A minibinder against a group II intron maturase

The target is a group II intron maturase from Actinomycetes, or possibly one domain of it. Its binding site is mostly helical, with aromatic and aliphatic side chains set among many arginines and lysines.

Target sequence: MAFDKNRKQVYTGFLPAVSPDKLTEMSRKLAAWRIHRRTNQTLSEIARWLNPVLRGWFNYFTVFYPSRVKPLCERIDRHLMRWAQWKYERFKRSDKKARQWLKAVRERAPRLFAHWELRY

The starting design is an 82-residue minibinder: EEEEEEEEEEEEEEEEESLSQFINFLARLAEKEAKKMGFVFTEEQEIEMIEMLGDMFGGGDYNLSLAKKKKIIRRAIRKLQQ

Predicted complex (target, then binder):
């Protein structure tokens, strides 16, 4: 009985660049790292351990799925926003403030995180 | 005493259109204050300063005089150097 697997394969086969299951898999790995709970680390410390993993992911995915890495980058940024919201009371209730703060960080340090070097 | 803190160099204007622009203004101010104190931030210290600025000023509508902002920033710079 492979029709459930074939349905996933058929869904993937309509999109020659990216598999939805692969994006879901990466999103689960990202969530499992629990970045938002690492409030005892600075953003630079998070970047130091995260960047090698991100570079490995994007070395592989930008070759095969260059137009489809955007949702993954946005998810990474959402986890960084959650981290800021857990760490700083001023951002806790405001996604917009956390997003604006992260924008300021990226403008000042555009190479802090590996994925910020990509356009998305 | 608060008025004298407004006796500033003319290039230090507040930007409050958005929180992002405000934080960037404060970061430039922090770099200038650090240079006056004889320090140049490392990249890591710059990022830590931006985190501290977000924590101290993340309300975006925080109405302190420029001189008071500088005083708070200078204290934060000394904290970074511990």
């Amino acid at each position: 009985m492979a029709f459930d697997k074939n349905r996933k394969q058929v869904y993937t086969g309509f999109l020659p660049a990216v598999s939805p299951d692969k994006l879901t898999e990466m999103s689960r790995k990202l969530a499992a790292w629990r970045i938002h709970r690492r409030t005892n680390q600075t953003l630079s410390e998070i970047a130091r351990w995260l960047n090698p993993v991100l570079r490995g992911w994007f070395n592989y995915f930008t070759v095969f799925y260059p137009s489809r890495v955007k949702p993954l980058c946005e998810r990474i940024d959402r986890h960084l926003m959650r981290w800021a919201q857990w760490k700083y009371e001023r951002f806790k209730r405001s996604d917009k403030k956390a997003r604006q703060w992260l924008k300021a960080v990226r403008e000042r340090a555009p190479r802090l995180f590996a994925h910020w070097e990509l356009r998305y | 005493e608060e008025e004298e803190e407004e006796e500033e160099e003319e290039e230090e204007e507040e930007e409050e259109e958005s929180l992002s622009q405000f934080i960037n203004f404060l970061a430039r101010l922090a770099e200038k204050e650090a240079k006056k104190m004889g320090f140049v931030f490392t990249e890591e210290q710059e990022i830590e300063m931006i985190e501290m600025l977000g924590d101290m000023f993340g309300g975006g509508d925080y109405n302190l005089s420029l001189a008071k902002k500088k005083k708070i920033i200078r204290r934060a710079i000394r904290k970074l150097q511990q």

All structures and binding outcomes described here come from computation, not measurement. At the outset, the binder's second helix lies along the target from Lys97 to Arg108, while its third helix meets target residues including Thr42, Tyr88, Arg90 and Trp101. Each step mutates the running best, initially the starting design, and is compared with it. Mutations always refer to the binder.

The first step is N24V+E43Q. Asn24, in the second helix, hydrogen-bonds to target Glu107 and rests against Arg108, while binder Glu43 has no lasting contact. Predicted affinity is much higher, and both mutations are carried forward. Val24 lies against target Ala104, Glu107 and Arg108, whereas Gln43 only grazes target Leu112. Valine plausibly suits the alanine and the hydrocarbon stems of its charged neighbours, although neither mutation is tested alone.

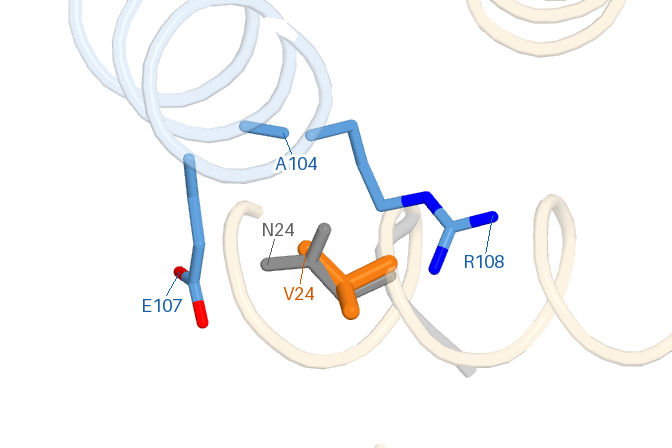
N24V beside target Ala104, Glu107 and Arg108, with the old side chain gray, the new one orange and target residues blue. These views use one predicted model apiece and draw its polar contacts as dashes; only those that persist from model to model count as bonds in the text.

Next, E31D shortens a second-helix glutamate that forms a salt bridge with target Arg108. The variant is predicted to bind far more weakly and is dropped. It cannot be placed reliably on the target. Since the charge is unchanged, the likely problem is reach, aspartate being one methylene shorter.

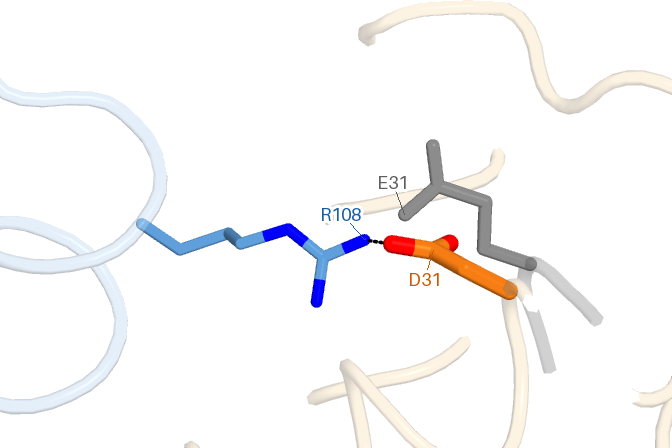
E31D with target Arg108.

A27Q+E44L alters both contacting helices. Ala27 sits against target Arg108, and binder Glu44 touches target Ser44 and pairs with Arg48. This combination underperforms badly in silico and is set aside. No dependable complex emerges, so crowding at position 27 and the loss of an ion pair are only possible explanations.

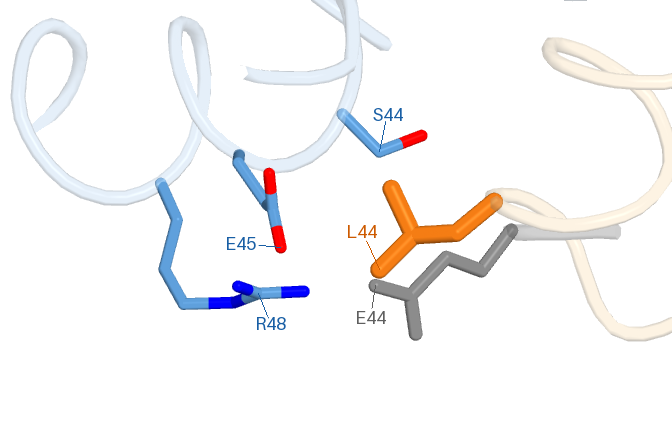
E44L, overlaid on the earlier pose, near target Ser44, Glu45 and Arg48.

I23V+E44K trims the isoleucine that covers target Ala104 and reverses the charge facing target Arg48. Predicted binding is much weaker, and the running best stands. The variant's position is uncertain. Lysine may be repelled by the arginine, and valine may leave a gap, but their effects cannot be separated.

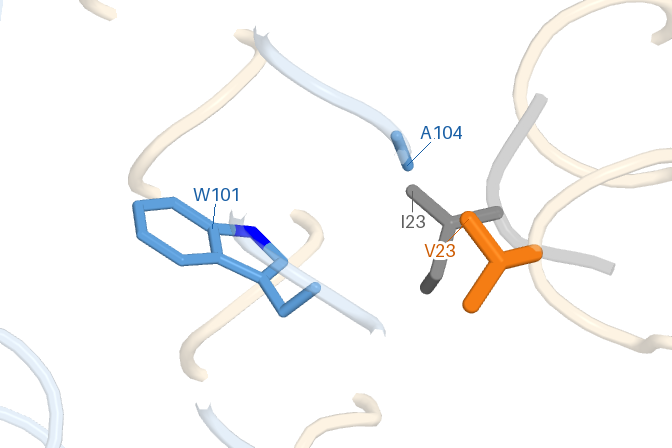
I23V, overlaid on the earlier pose, with target Trp101 and Ala104.

In S20D+I47E, two neutral residues become acids. Ser20 touches target Gln100 and Lys103, with a backbone hydrogen bond to the former, and Ile47 nestles among target Leu43, Ala109 and Leu112. The pair is predicted to be very harmful and is discarded. No clear binding mode remains. A carboxylate is costly to strip of water, which may count against it in the nonpolar patch facing position 47.

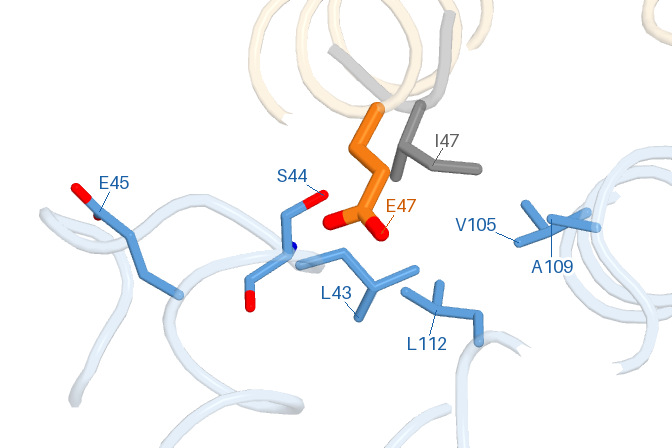
I47E, overlaid on the earlier pose, among target Leu43, Ser44, Glu45, Val105, Ala109 and Leu112.

G54A adds a methyl group to a third-helix glycine that only brushes target Arg90, Phe91 and Trp101. It outperforms the running best in silico and is kept. Ala54 settles against the two aromatic rings, probably filling spare room while also steadying the helix. The binder shifts as well: its Glu16 gains salt bridges to target Arg99 and Lys103, while its Glu44 meets target Thr42 and loses the bridge to Arg48.

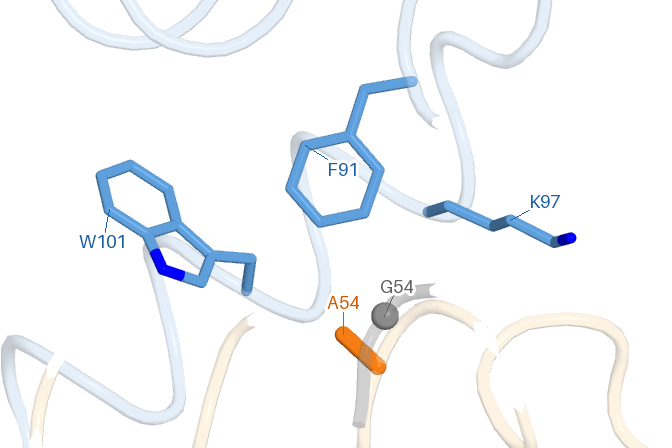
G54A with target Phe91, Lys97 and Trp101, the old binder overlaid on the new pose.

A27G+E31D shrinks two partners of target Arg108, the alanine resting on it and the glutamate paired with it. Predicted affinity is far lower, so neither mutation stays. The model finds no trustworthy arrangement. E31D, already damaging alone, could be enough to account for this.

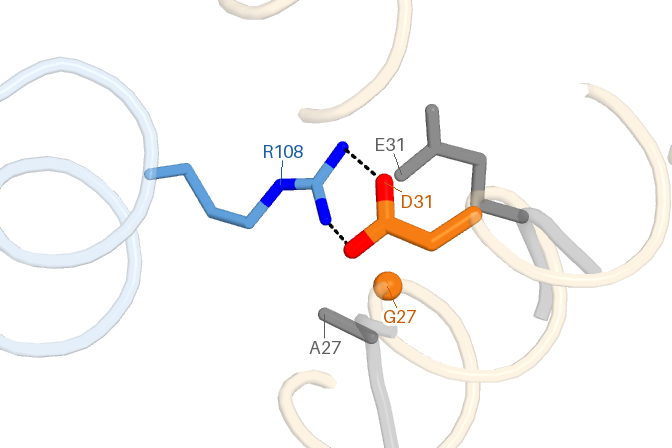
A27G+E31D around target Arg108.

The following step, E48L+E51D, concerns the third helix. Glu48 has no regular partner, whereas Glu51 now lies against target Tyr88 and Phe91 and pairs with Arg90. The variant is predicted to bind much more weakly and is not retained. Its contacts are unresolved, but aspartate may be too short to span the rings and reach the arginine.

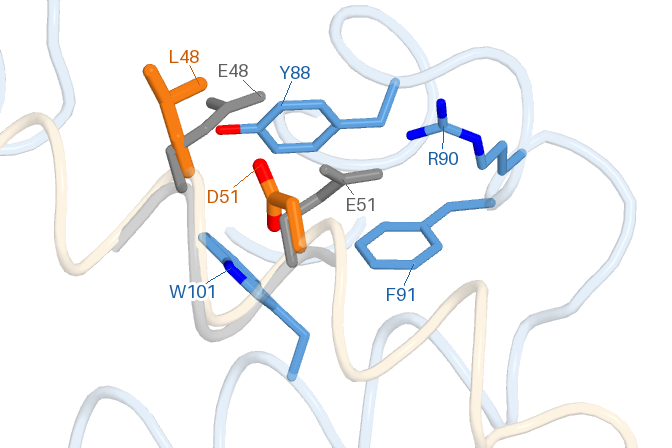
E48L+E51D, overlaid on the earlier pose, with target Tyr88, Arg90, Phe91 and Trp101.

E51R reverses the charge of that same partner of target Arg90. Predicted binding is far weaker, and Glu51 remains. No convincing complex forms in the model. The simplest inference is that attraction has become repulsion in a basic part of the site.

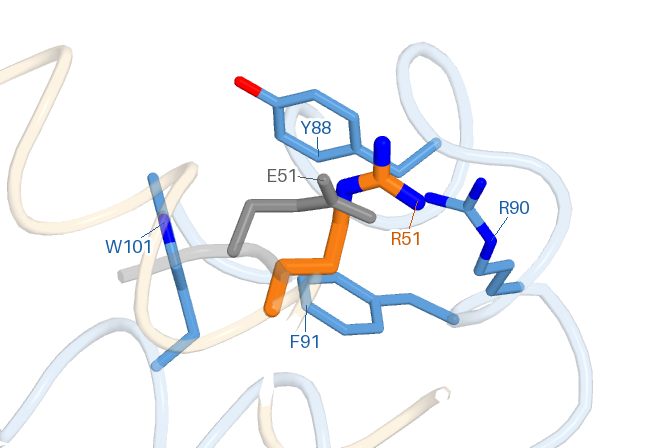
E51R, overlaid on the earlier pose, with target Tyr88, Arg90, Phe91 and Trp101.

E31I+E44M makes two acids nonpolar. Glu31 bridges to target Arg108, and Glu44 now touches target Thr42 and hydrogen-bonds to Ser44. The result underperforms heavily in silico and is dropped. Its placement is unclear, but neither new side chain can reproduce the polar interaction it replaces, which is a likely cost.

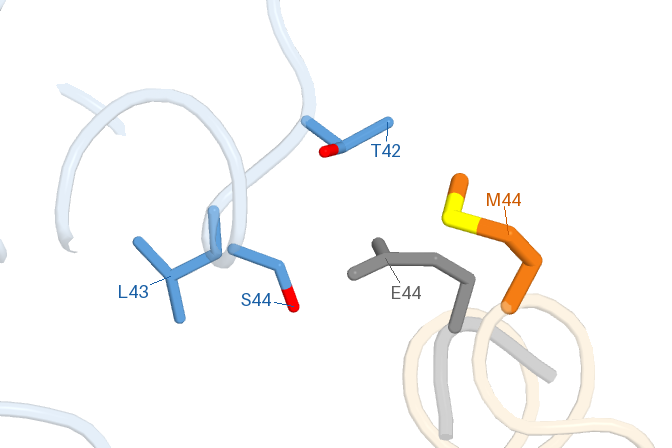
E44M, overlaid on the earlier pose, beside target Thr42, Leu43 and Ser44.

R28Y+E31Q changes two neighbours of target Arg108: binder Arg28, which touches it despite their like charges, and Glu31, its salt-bridge partner. Predicted affinity is lower, leaving the running best in place. Tyr28 makes only glancing contact with the arginine, while Gln31 hydrogen-bonds to it. The loss is milder than in other variants at position 31, perhaps because glutamine keeps glutamate's length and some polar contact.

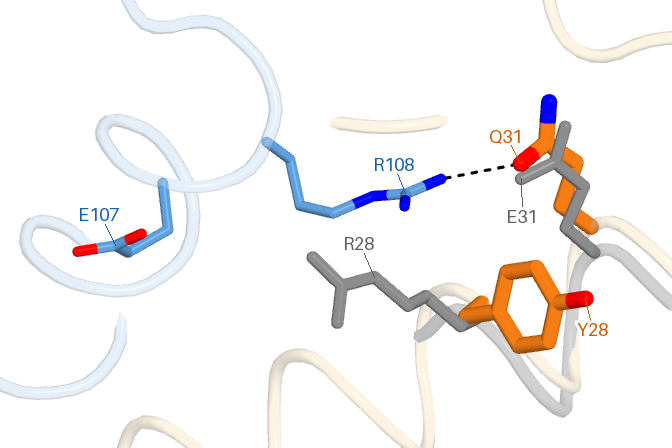
R28Y+E31Q with target Glu107 and Arg108.

With E48H+I50V, one mutation falls on a glutamate lacking persistent contacts, and the other on an isoleucine surrounded by target Trp101, Ala104, Val105 and Arg108. Together they are predicted to be strongly harmful, and both are left behind. The bound geometry is uncertain. Valine may underfill this hydrophobic patch, though histidine could also contribute.

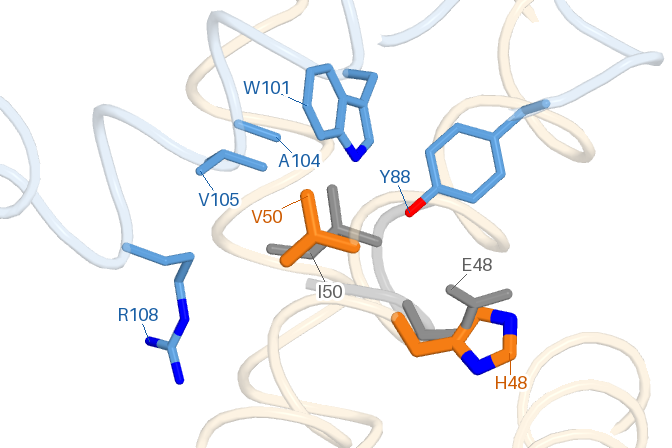
E48H+I50V, overlaid on the earlier pose, with target Tyr88, Trp101, Ala104, Val105 and Arg108.

E46I replaces a third-helix glutamate that both leans on target Arg108 and forms a salt bridge with it. Much weaker binding is predicted, so Glu46 stays. Ile46 still touches the arginine but cannot pair with its charge, suggesting that packing alone is insufficient here. Binder Glu16 also loses its bridges to target Arg99 and Lys103, and binder Ile47 leaves target Val105.

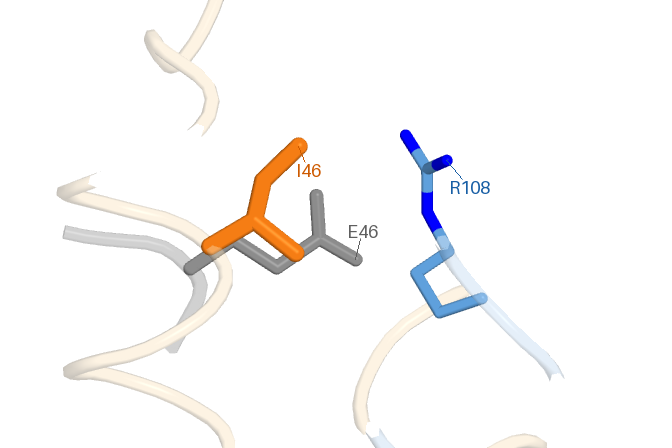
E46I with target Arg108.

S20A+Q21R changes adjacent second-helix residues. Ser20 touches target Lys103 and has a backbone hydrogen bond to Gln100, while Gln21 skims target Glu107. Predicted affinity is much lower, and the pair is rejected. Ala20 keeps the lysine contact without the hydrogen bond, Arg21 finds no stable partner, and binder Gly59 loses a backbone hydrogen bond to target Lys96. Either the missing bonds or the extra positive charge could be responsible.

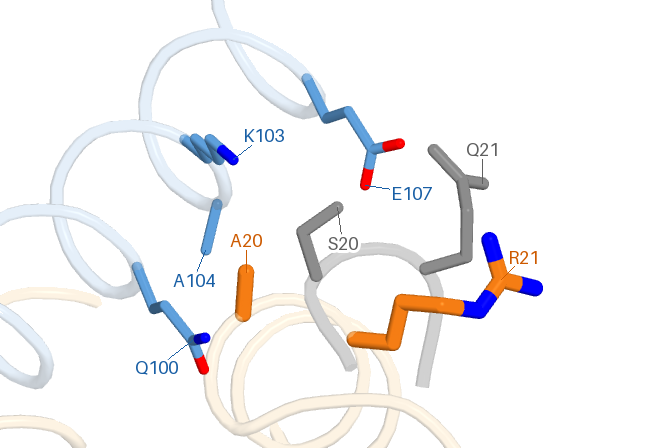
S20A+Q21R with target Gln100, Lys103, Ala104 and Glu107.

L19Y puts an aromatic ring in place of the leucine lying against target Gln100. This mutation is predicted to be very harmful and is not kept. Tyrosine may be too bulky, but without a reliable complex the contacts offer no explanation.

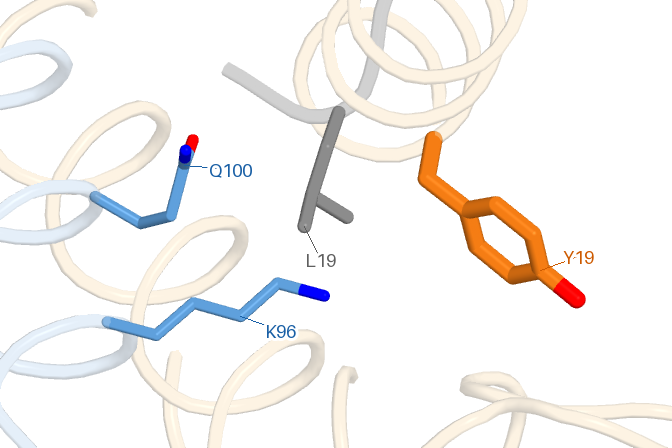
L19Y, overlaid on the earlier pose, near target Lys96 and Gln100.

I50M+D55E lengthens two third-helix side chains. Ile50 contacts target Trp101, Ala104, Val105 and Arg108, and Asp55 forms salt bridges with target Arg90 and Lys97. The variant is predicted to bind far more tightly and becomes the running best. Met50 lies against target Ala104, Val105 and Arg108, with a backbone hydrogen bond to Trp101. Glu55 rests on target Tyr88, with a backbone hydrogen bond to Arg90. The binder shifts, bringing its Leu19, Ser20 and Ile47 against target Lys97, Gln100 and Leu112, respectively, and giving up its Glu16 salt bridges. Longer, more flexible side chains may let both helices seat better, but neither mutation can be credited alone.

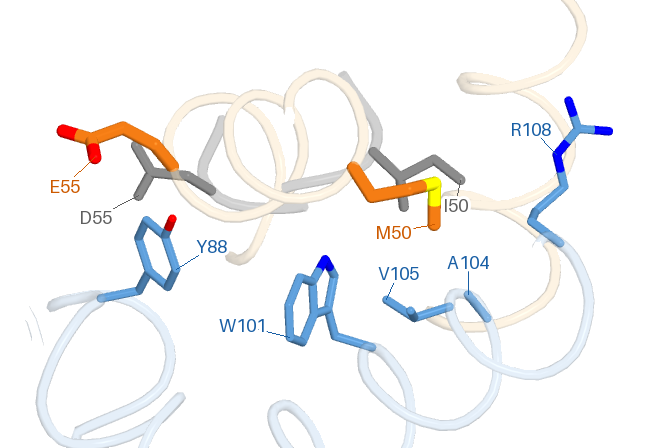
I50M+D55E with target Tyr88, Trp101, Ala104, Val105 and Arg108, the old binder overlaid on the new pose.

A27G, now on its own, removes the methyl group that meets target Arg108. It underperforms by a wide margin in silico, and alanine is retained. Gly27 makes a backbone hydrogen bond to the arginine, but binder Leu19 parts from target Lys97 and Gln100, and binder Ser20 loses its bond to Gln100. Glycine's flexibility and missing side chain probably loosen the second helix.

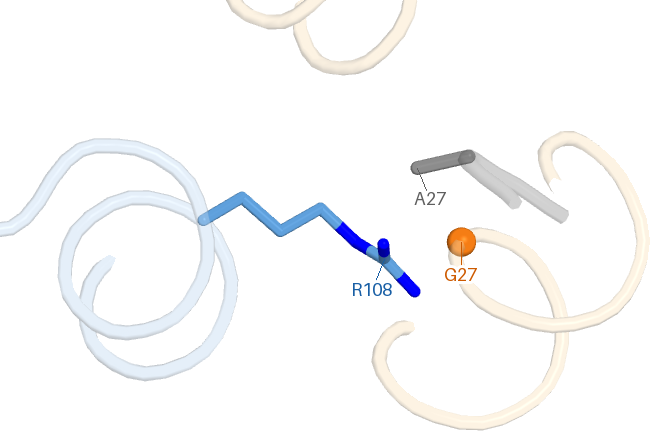
A27G with target Arg108.

M56N+K70R changes a methionine in faint contact with target Arg90 and a fourth-helix lysine with no consistent target contact. The pair is predicted to be harmless, with about the same affinity, and is not adopted. Asn56 forms a backbone hydrogen bond to target Arg90, and binder Arg70 stays unengaged. Binder Glu12 and Glu16 gain salt bridges to target Lys96 and Arg99, respectively, so added contacts need not bring a predicted benefit.

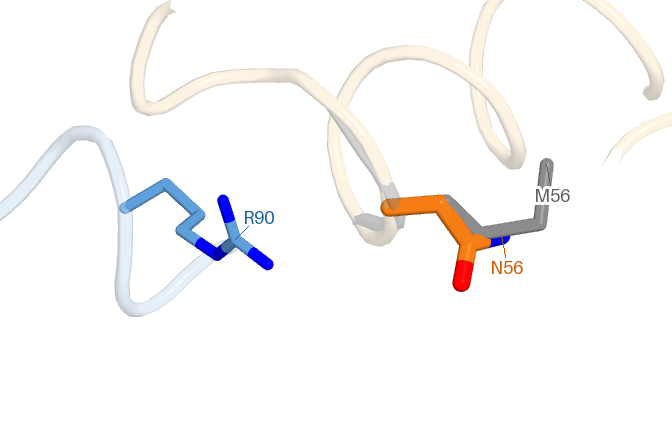
M56N with target Arg90.

The best design overall carries N24V+E43Q+I50M+G54A+D55E. It is predicted to bind far more tightly than the start, and its interface is modelled with confidence.

Final sequence: EEEEEEEEEEEEEEEEESLSQFIVFLARLAEKEAKKMGFVFTQEQEIEMMEMLAEMFGGGDYNLSLAKKKKIIRRAIRKLQQ

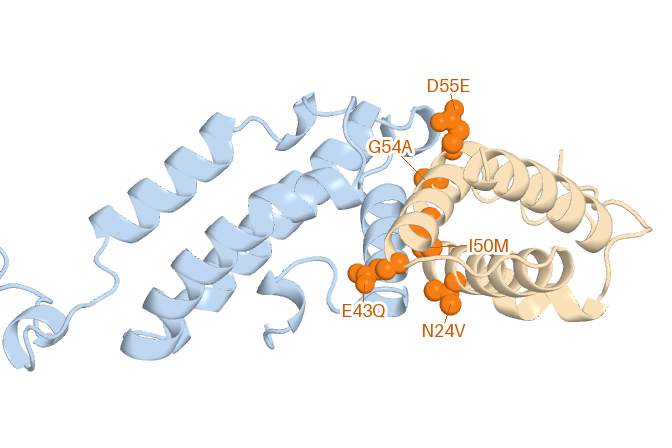
The final complex, with the target pale blue, the binder pale orange and side chains that differ from the start as orange spheres.

The predictions favor two helices that bring closely fitted nonpolar side chains to the target's hydrophobic surface. Binder Ile23, Val24 and Met50 gather around target Ala104, binder Ala54 meets target Tyr88, Phe91 and Trp101, and binder Ile47 covers target Leu112. Leu19 and Ser20 hold the binder's second helix against target Gln100. Several of these preferences rest on paired mutations and remain tentative.

Around that core, the predictions favor long acidic side chains. Target Arg108 is best served by glutamates at binder positions 31 and 46, with alanine at 27. In the final model, binder Glu51 pairs with target Lys87, binder Glu44 with target Arg48 and binder Asp61 with target Arg90, while binder Glu55 lies on target Tyr88, though such partners vary with the pose. The changes to avoid are shortening or neutralizing the salt-bridging glutamates, placing positive charge opposite the basic rim, putting an acid into the nonpolar patch, and using tyrosine at position 19 or glycine at 27 or 54.